# Shaping a minibinder for an archaeal CoA-binding domain protein

The target is a CoA-binding domain-containing protein from Archaea. The site of interest combines a helical surface with neighbouring loops, and offers a hydrophobic patch bordered by charged side chains.

Target sequence: MQKTIAVIGASADRQKFGNKAVRAYKEKGWKVFPVNLKEKEIEGLKCYASILDLPGKPDRVSVYLPPTVTLSLIPELRKAKVKEVILNPGAESDELIAALKKKGIKPIMICSIRAIGVDPDAM

The starting design, a 91-residue minibinder: GVSEKKKEEIERVFKKYLENAKEVFKDIGEEDAEILKGRMEYALALIKDSRSGDASDEQVRAALKELRKALKKYKSPGAKKLLKKVEKFLK

Predicted starting complex, target first:
Amino acid sequence: MQKTIAVIGASADRQKFGNKAVRAYKEKGWKVFPVNLKEKEIEGLKCYASILDLPGKPDRVSVYLPPTVTLSLIPELRKAKVKEVILNPGAESDELIAALKKKGIKPIMICSIRAIGVDPDAM
Amino acid sequence: GVSEKKKEEIERVFKKYLENAKEVFKDIGEEDAEILKGRMEYALALIKDSRSGDASDEQVRAALKELRKALKKYKSPGAKKLLKKVEKFLK
């Protein structure tokens, strides 16, 4: 039974946390869905333009985007029936947190890499 | 790329459509209208970030392509007018 994660704001740049998250979860045996508007593939994995394009509902959703960008995605998160999102350090704001809660999406303010026992600096 | 003149035109058009979204999308269900509004807002955020180097012109173009794809699903006059504008921006 493999857990799944969507990494919204995934990056092809291996120095970015959005790339480190993809590699860390892949290494820990998760099925990883990178989400990025531009990339076709990240770390050998198919990359999706939107959370709505995923082949199934992910068990975990992790965000590496500026808060103002994430605000614009809330309607898609709702349509995808996402119930909670991880807002990594720097991805949160009071406005975004309030907007997510108003739409019934629980924001979790943690580092998604550390949440699976991985040191981001080691990635 | 996307020229600064084109970025300014996209901003002018999208801000006008967002201000009039109720009228523009009146024949589209509320959930889908909110998604279309969100995609216009996403493109605007990317344009702003592209000027500071925090986003690329390819990301702006990708956001426009996704908006085009979403708009093609609708026959409403407002969606068709916006689609023509977006297609012009992608040329």

All structures and binding effects described here are computed predictions, not laboratory measurements.

The binder meets the site with two helices. Helix 2 runs past the target's Lys79, Pro75 and Glu76 to the hydrophobic Leu37, Val69 and Leu73, while helix 3 faces the target loops carrying Leu37, Lys38 and Ala49. Each variant is made from, and compared with, the best design so far, called the baseline. Substitutions always refer to the binder.

## 1. Y42R

Tyr42, in binder helix 2, rests against the target's Leu37, Val69 and Leu73. Replacing it with arginine brings a large predicted gain, and Y42R enters the baseline.

Arg42 touches the same residues. Elsewhere, binder Lys69 gains a salt bridge to target Asp53, and binder Glu58 leaves target Lys38. A flexible chain with a polar tip may fit this patch better than a rigid ring.

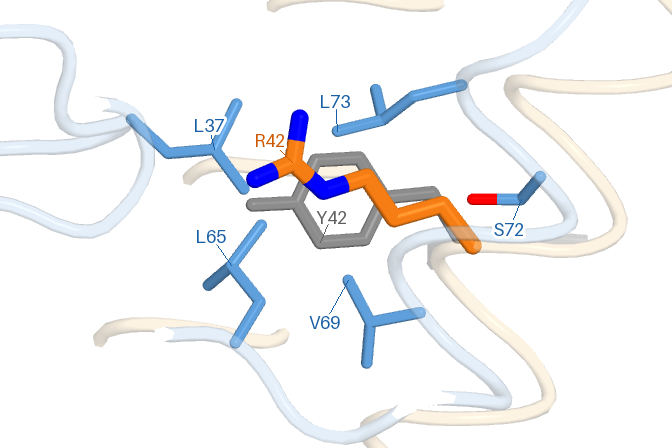
Y42R, with the old side chain in gray, the new one in orange, and target Leu37, Leu65, Val69, Ser72 and Leu73 in blue. These views use one predicted model apiece and draw its polar contacts as dashes; the discussion ignores those that don't recur across predictions.

## 2. E31Q

Glu31 in helix 2 lies against the target's Lys79, and this variant swaps it for glutamine. Predicted affinity decreases, so Glu31 stays.

Gln31 still touches the lysine. Since the two side chains are similar in shape, the loss may reflect weaker electrostatic attraction.

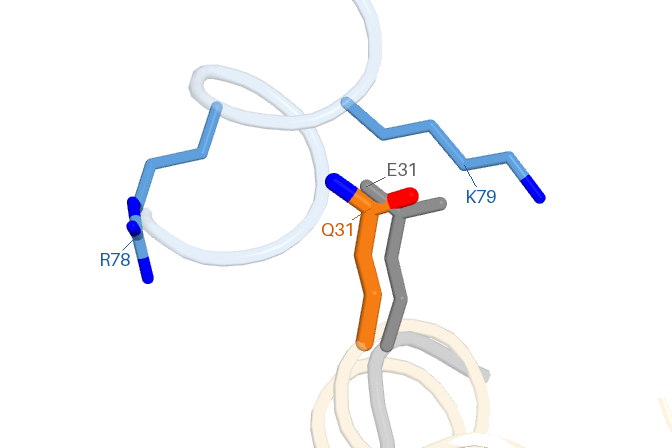
E31Q beside target Arg78 and Lys79.

## 3. A63Y

Ala63 in helix 3 only grazes the target's Leu37. A tyrosine here is predicted to be very damaging and is not kept.

Tyr63 makes fuller contact with Leu37, and binder Gln59 reaches target Lys38. However, binder Ala62 loses both of those target residues, and binder Lys69 loses its salt bridge. The bulky ring probably props helix 3 away from the loop.

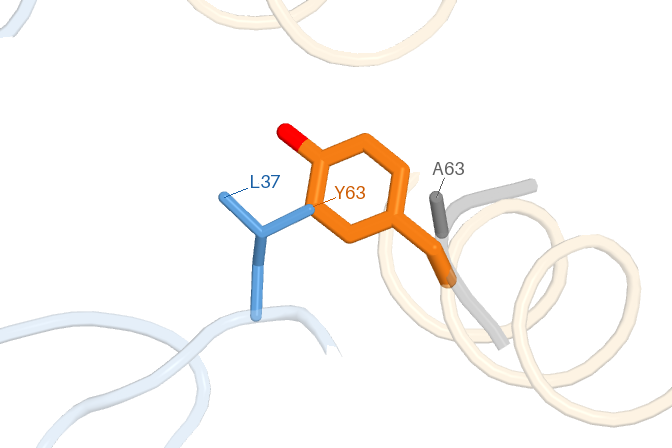
A63Y near target Leu37, with the old binder laid onto the new pose.

## 4. D32E and K69H

Asp32 in helix 2 forms a salt bridge with the target's Lys79, and Lys69 in helix 3 forms another with the target's Asp53. Changing them to glutamate and histidine, respectively, gives a large predicted loss. Neither is carried forward.

Glu32 preserves its bridge, but His69 has no stable partner. Binder Ala62 also loses target Lys38, and binder Glu66 loses target Ala49. Histidine, shorter and mostly neutral, is a plausible cause, though the two effects cannot be separated.

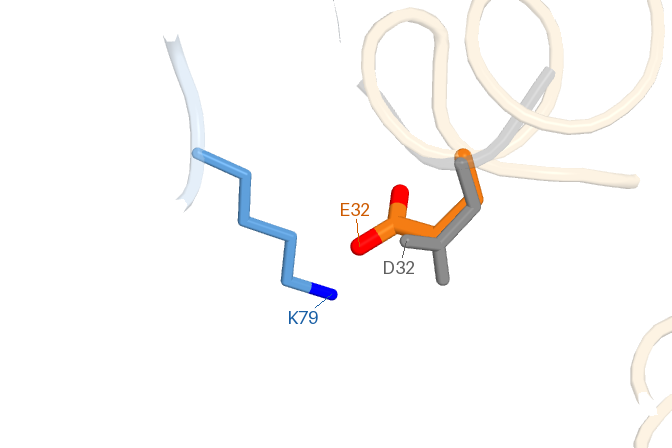
D32E beside target Lys79.

## 5. I35V

Ile35 in helix 2 sits among the target's Pro75, Glu76 and Lys79. Trimming it to valine is predicted to be advantageous, and I35V joins the baseline.

Val35 keeps the same partners, so the contacts do not explain the gain. The smaller branched side chain may simply fit more comfortably.

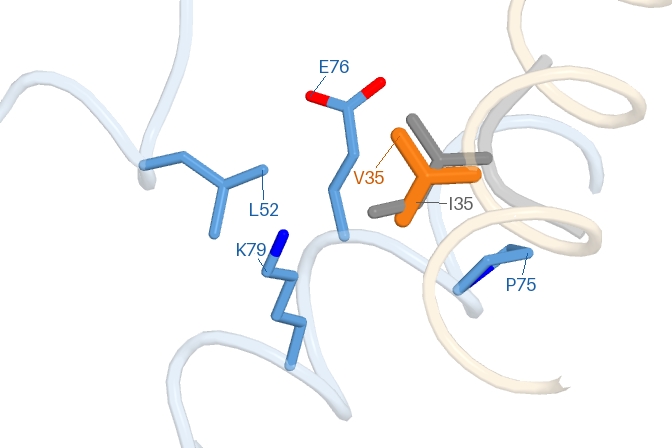
I35V among target Leu52, Pro75, Glu76 and Lys79.

## 6. K69R

Binder Lys69, paired with the target's Asp53, becomes arginine. The substitution is predicted to be tolerated, with no clear benefit, and the baseline keeps lysine.

Arg69 makes the same salt bridge, although binder Glu66 loses contact with target Ala49. Either long, positive side chain appears to serve.

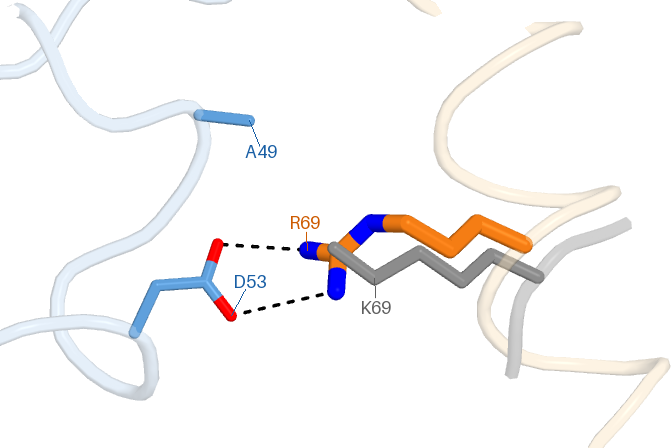
K69R near target Ala49 and Asp53.

## 7. R42S

In the current baseline, binder Arg42 covers the target's Leu37, Val69 and Leu73 and also forms a salt bridge with Glu76. With serine in its place, predicted affinity decreases sharply, so arginine remains.

Ser42 only brushes target Ser72, and the bridge from binder Lys69 to target Asp53 disappears. Serine is probably too short to reach the hydrophobic patch.

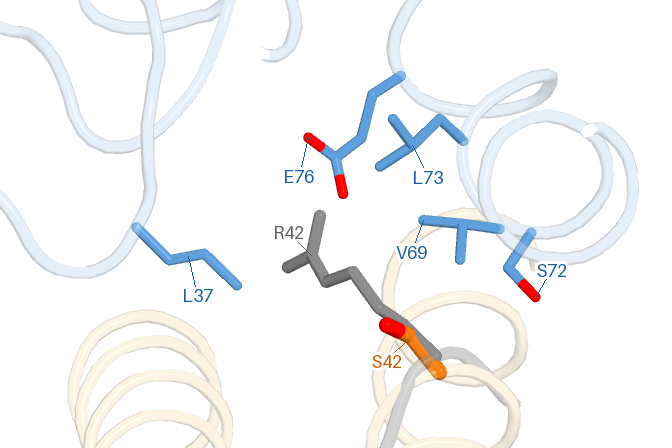
R42S with target Leu37, Val69, Ser72, Leu73 and Glu76.

## 8. R42E and A62L

Glutamate replaces binder Arg42, which spans the hydrophobic patch and target Glu76. Leucine replaces Ala62, which sits in helix 3 against the target's Leu37 and Lys38. Together they are expected to hurt badly, and the baseline stands.

The binder can no longer be placed reliably, so its new contacts are unknown. Glu42 could repel Glu76, and Leu62 could crowd the loop. Either or both may be responsible.

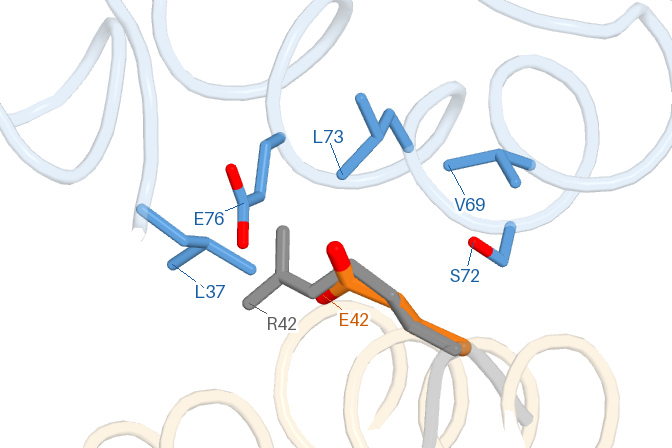
R42E with target Leu37, Val69, Ser72, Leu73 and Glu76.

## 9. E31W and R42M

Binder Glu31, next to target Lys79, becomes tryptophan, while binder Arg42, on the hydrophobic patch and target Glu76, becomes methionine. The result is a large predicted loss, and both substitutions are dropped.

Again the modelled complex is too uncertain to read. Each substitution removes a charge that complements the target, which may matter, but neither can be blamed individually.

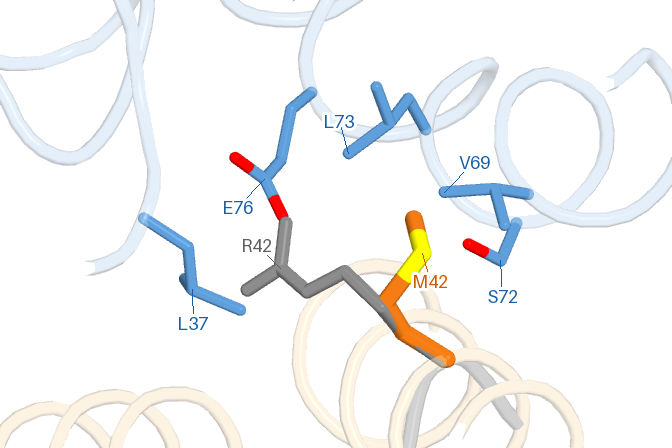
R42M, with the variant laid onto the earlier design's pose, near target Leu37, Val69, Ser72, Leu73 and Glu76.

## 10. D49W

Asp49, far along helix 2, makes only glancing contact with the target's Val69. Tryptophan here leaves predicted affinity essentially unchanged and is not adopted.

Trp49 lies against target Pro66 and forms a hydrogen bond with Thr68. These added contacts bring no evident benefit, perhaps because holding a large side chain in place has its own cost.

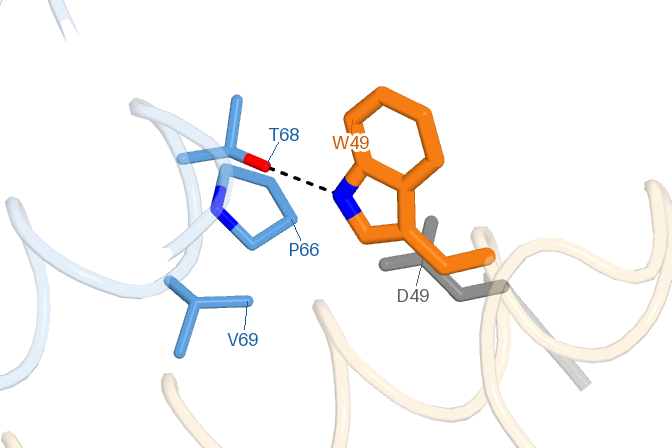
D49W beside target Pro66, Thr68 and Val69.

## 11. R42Q

Binder Arg42, which touches the target's Leu37, Val69 and Leu73 and pairs with Glu76, now becomes glutamine. Predicted affinity increases, making this variant the baseline.

Gln42 retains only Leu37, and binder Lys69 loses its salt bridge, but binder Ala45 settles against target Thr68 and Val69. Glutamine may be long enough to reach the patch, unlike serine, yet compact enough to let helix 2 sit closer than arginine or tyrosine allows.

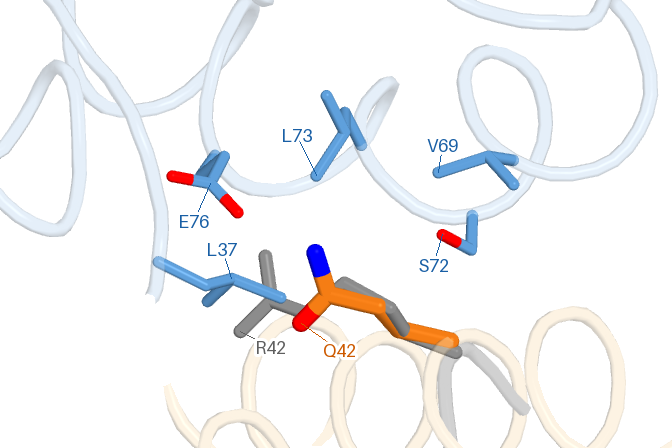
R42Q with target Leu37, Val69, Ser72, Leu73 and Glu76.

## 12. D49L and E66L

Asp49 in helix 2 skims the target's Pro66, Thr68 and Val69. Glu66 in helix 3 touches the target's Leu37 and Ala49, close to the similarly charged Asp53. Turning both binder residues into leucine yields a large predicted gain, and both are carried forward.

Leu49 rests on target Pro66, and Leu66 on target Leu37. Likely contributions are a better match to these nonpolar partners and relief of repulsion from Asp53. Neither leucine is tested alone, so the credit belongs to the pair.

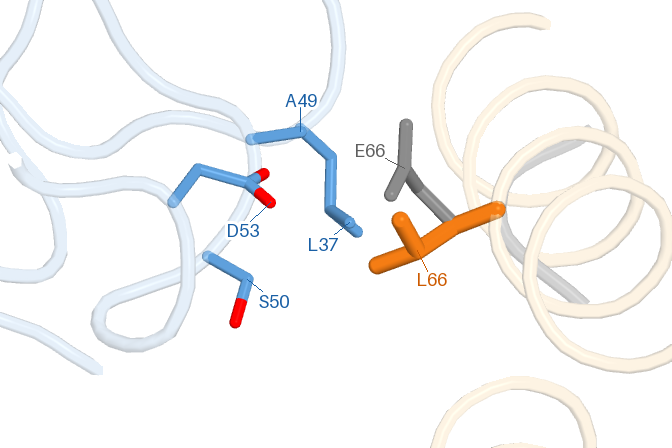
E66L near target Leu37, Ala49, Ser50 and Asp53.

## 13. G38Q

Gly38 in helix 2 makes faint contact with the target's Ser72. Substituting glutamine is predicted to be highly damaging, and glycine stays.

No dependable binding arrangement emerges. Glycine probably lets the binder and target helices pass closely, leaving too little room for glutamine. A position with little contact is not necessarily a position with free space.

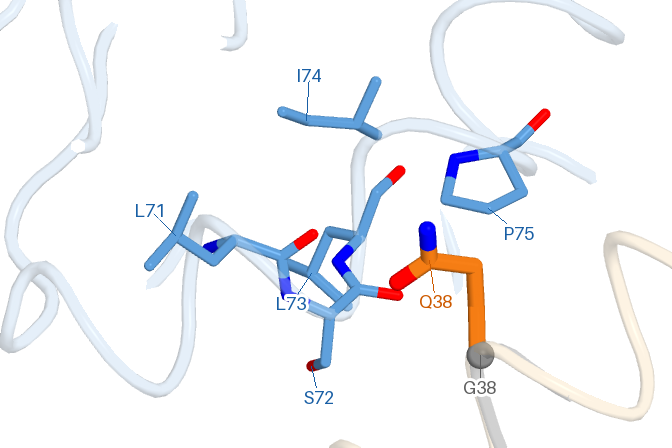
G38Q, with the variant laid onto the earlier design's pose, beside target Leu71, Ser72, Leu73, Ile74 and Pro75.

## 14. A45L

Ala45 in helix 2 nestles against the target's Thr68 and Val69. Enlarging it to leucine causes a large predicted loss, so the baseline keeps alanine.

Leu45 holds only Thr68, and binder Leu49 comes away from target Pro66. New contacts link binder Val35, Leu66 and Lys69 to target Glu76, Ser50 and Asp53, respectively, but do not compensate. The extra bulk seems to lift this end of helix 2 and tilt the binder.

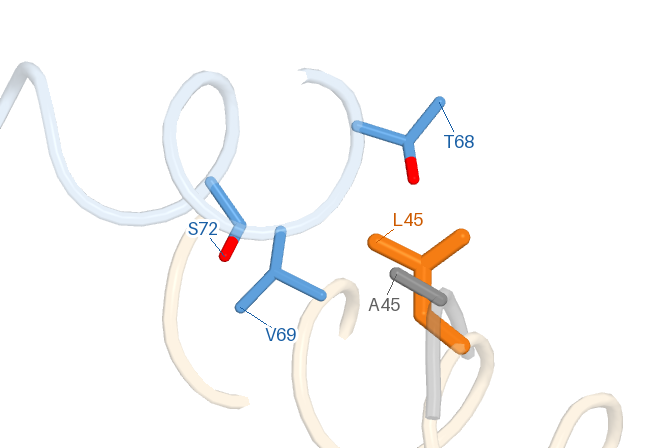
A45L beside target Thr68, Val69 and Ser72.

## 15. E31Q

Binder Glu31 still lies against the target's Lys79, and glutamine is now tried on the current baseline. Predicted affinity is about the same, and Glu31 is retained.

Gln31 keeps the lysine contact, as it does in variant 2, where the same substitution gives a predicted loss. The contacts do not explain the difference, but the value of this charge may depend on the rest of the interface.

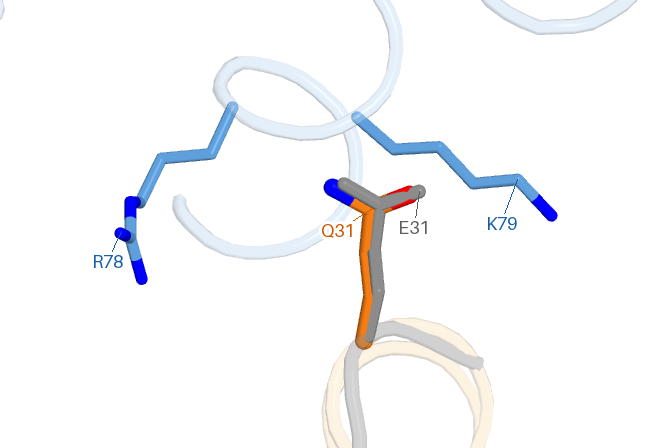
E31Q with target Arg78 and Lys79.

## 16. A62V

Ala62 in helix 3 fits against the target's Leu37 and Lys38. Valine at this position is expected to hurt considerably and is set aside.

Val62 touches only Leu37. Binder Gln59 also loses target Lys38, and binder Val35 loses target Leu52. Even a modest branched side chain appears to push the binder out of position, with effects reaching helix 2.

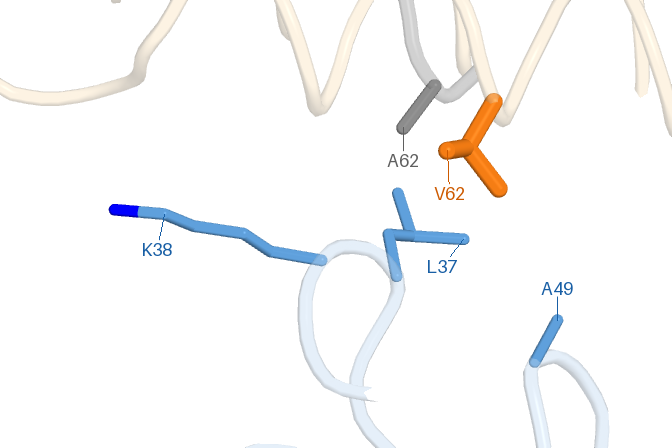
A62V near target Leu37, Lys38 and Ala49.

## 17. E31K

This variant reverses the charge of binder Glu31, the neighbour of target Lys79, by substituting lysine. Predicted affinity decreases, and the baseline is unchanged.

Lys31 makes no lasting contact with the target, probably because the two lysines repel. Neutral glutamine is tolerated in one background, but a positive charge seems a poorer match.

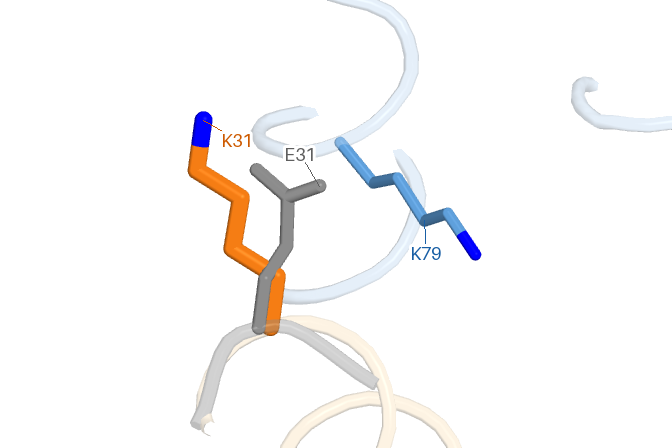
E31K beside target Lys79.

## 18. E34F and Q59K

Glu34 in helix 2, which touches the target's Pro75, becomes phenylalanine. Gln59 in helix 3, which touches the target's Lys38, becomes lysine. The combination is predicted to be damaging and is not kept.

Phe34 retains Pro75 and adds target Lys103, while Lys59 stays against Lys38. Placing two lysines together may be costly, as may removing an acid near the target's basic residues. This variant cannot distinguish the two explanations.

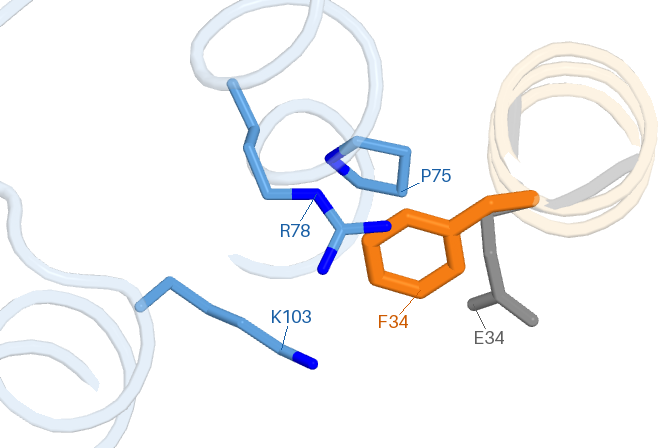
E34F near target Pro75, Arg78 and Lys103.

## 19. R39E

Arg39 in helix 2 makes a hydrogen bond to the target's Ser50 and a salt bridge with its Glu76. Exchanging it for glutamate produces a large predicted loss, so arginine stays.

The binder's position on the target becomes uncertain. The likely reason is that an attraction to Glu76 turns into a repulsion, and the shorter side chain may also miss Ser50.

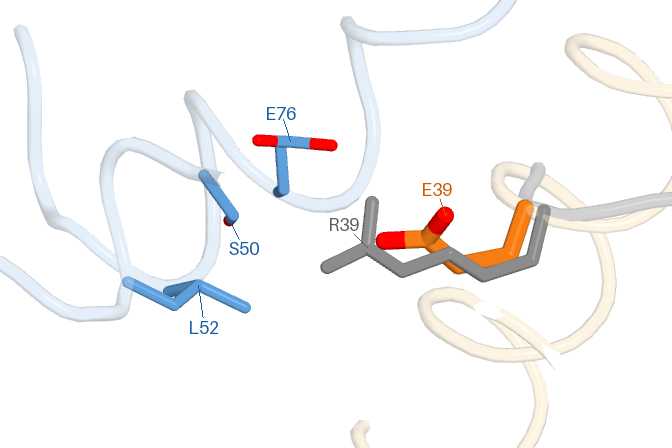
R39E, with the variant laid onto the earlier design's pose, near target Ser50, Leu52 and Glu76.

## The resulting design

The best design overall is variant 12, which differs from the start by I35V, Y42Q, D49L and E66L. It shows a large predicted gain over the starting design, and its interface is modelled with confidence.

Final sequence: GVSEKKKEEIERVFKKYLENAKEVFKDIGEEDAEVLKGRMEQALALIKLSRSGDASDEQVRAALKLLRKALKKYKSPGAKKLLKKVEKFLK

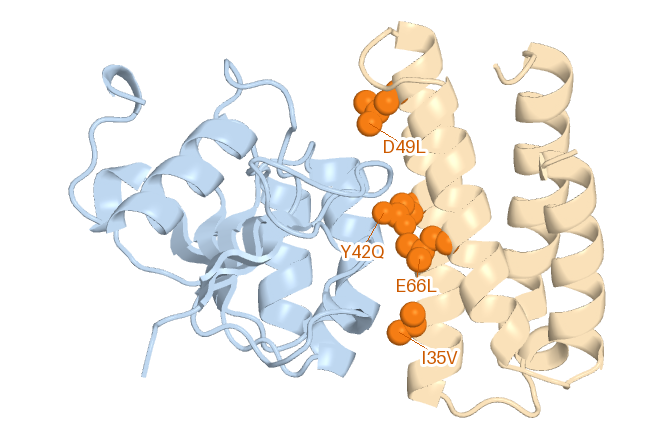
The whole final complex, with the target in pale blue, the binder in pale orange, and side chains that differ from the start as orange spheres.

## What this target wants from a binder

The predictions favor complementary charges along helix 2. Binder Arg39 engages target Glu76 and Ser50, while binder Asp32 pairs with target Lys79, with binder Glu31 alongside. Not every salt bridge is needed, since the best design does without those made earlier by binder positions 42 and 69.

On the nonpolar surface, they favor side chains of moderate size. Binder Val35 fits against target Leu52, Pro75 and Lys79. At binder position 42, which faces target Leu37, glutamine does best, ahead of arginine and well ahead of tyrosine or serine. Leucines at binder positions 49 and 66, meeting target Pro66 and Leu37, are favored as a pair over the original acids.

Where the proteins seem to approach most closely, the predictions favor keeping the binder's small residues: Gly38 and Ala45 facing the target helix, and Ala62 and Ala63 facing the Leu37 loop. The main things to avoid are added bulk at these positions and charge reversals at binder positions 31 and, especially, 39.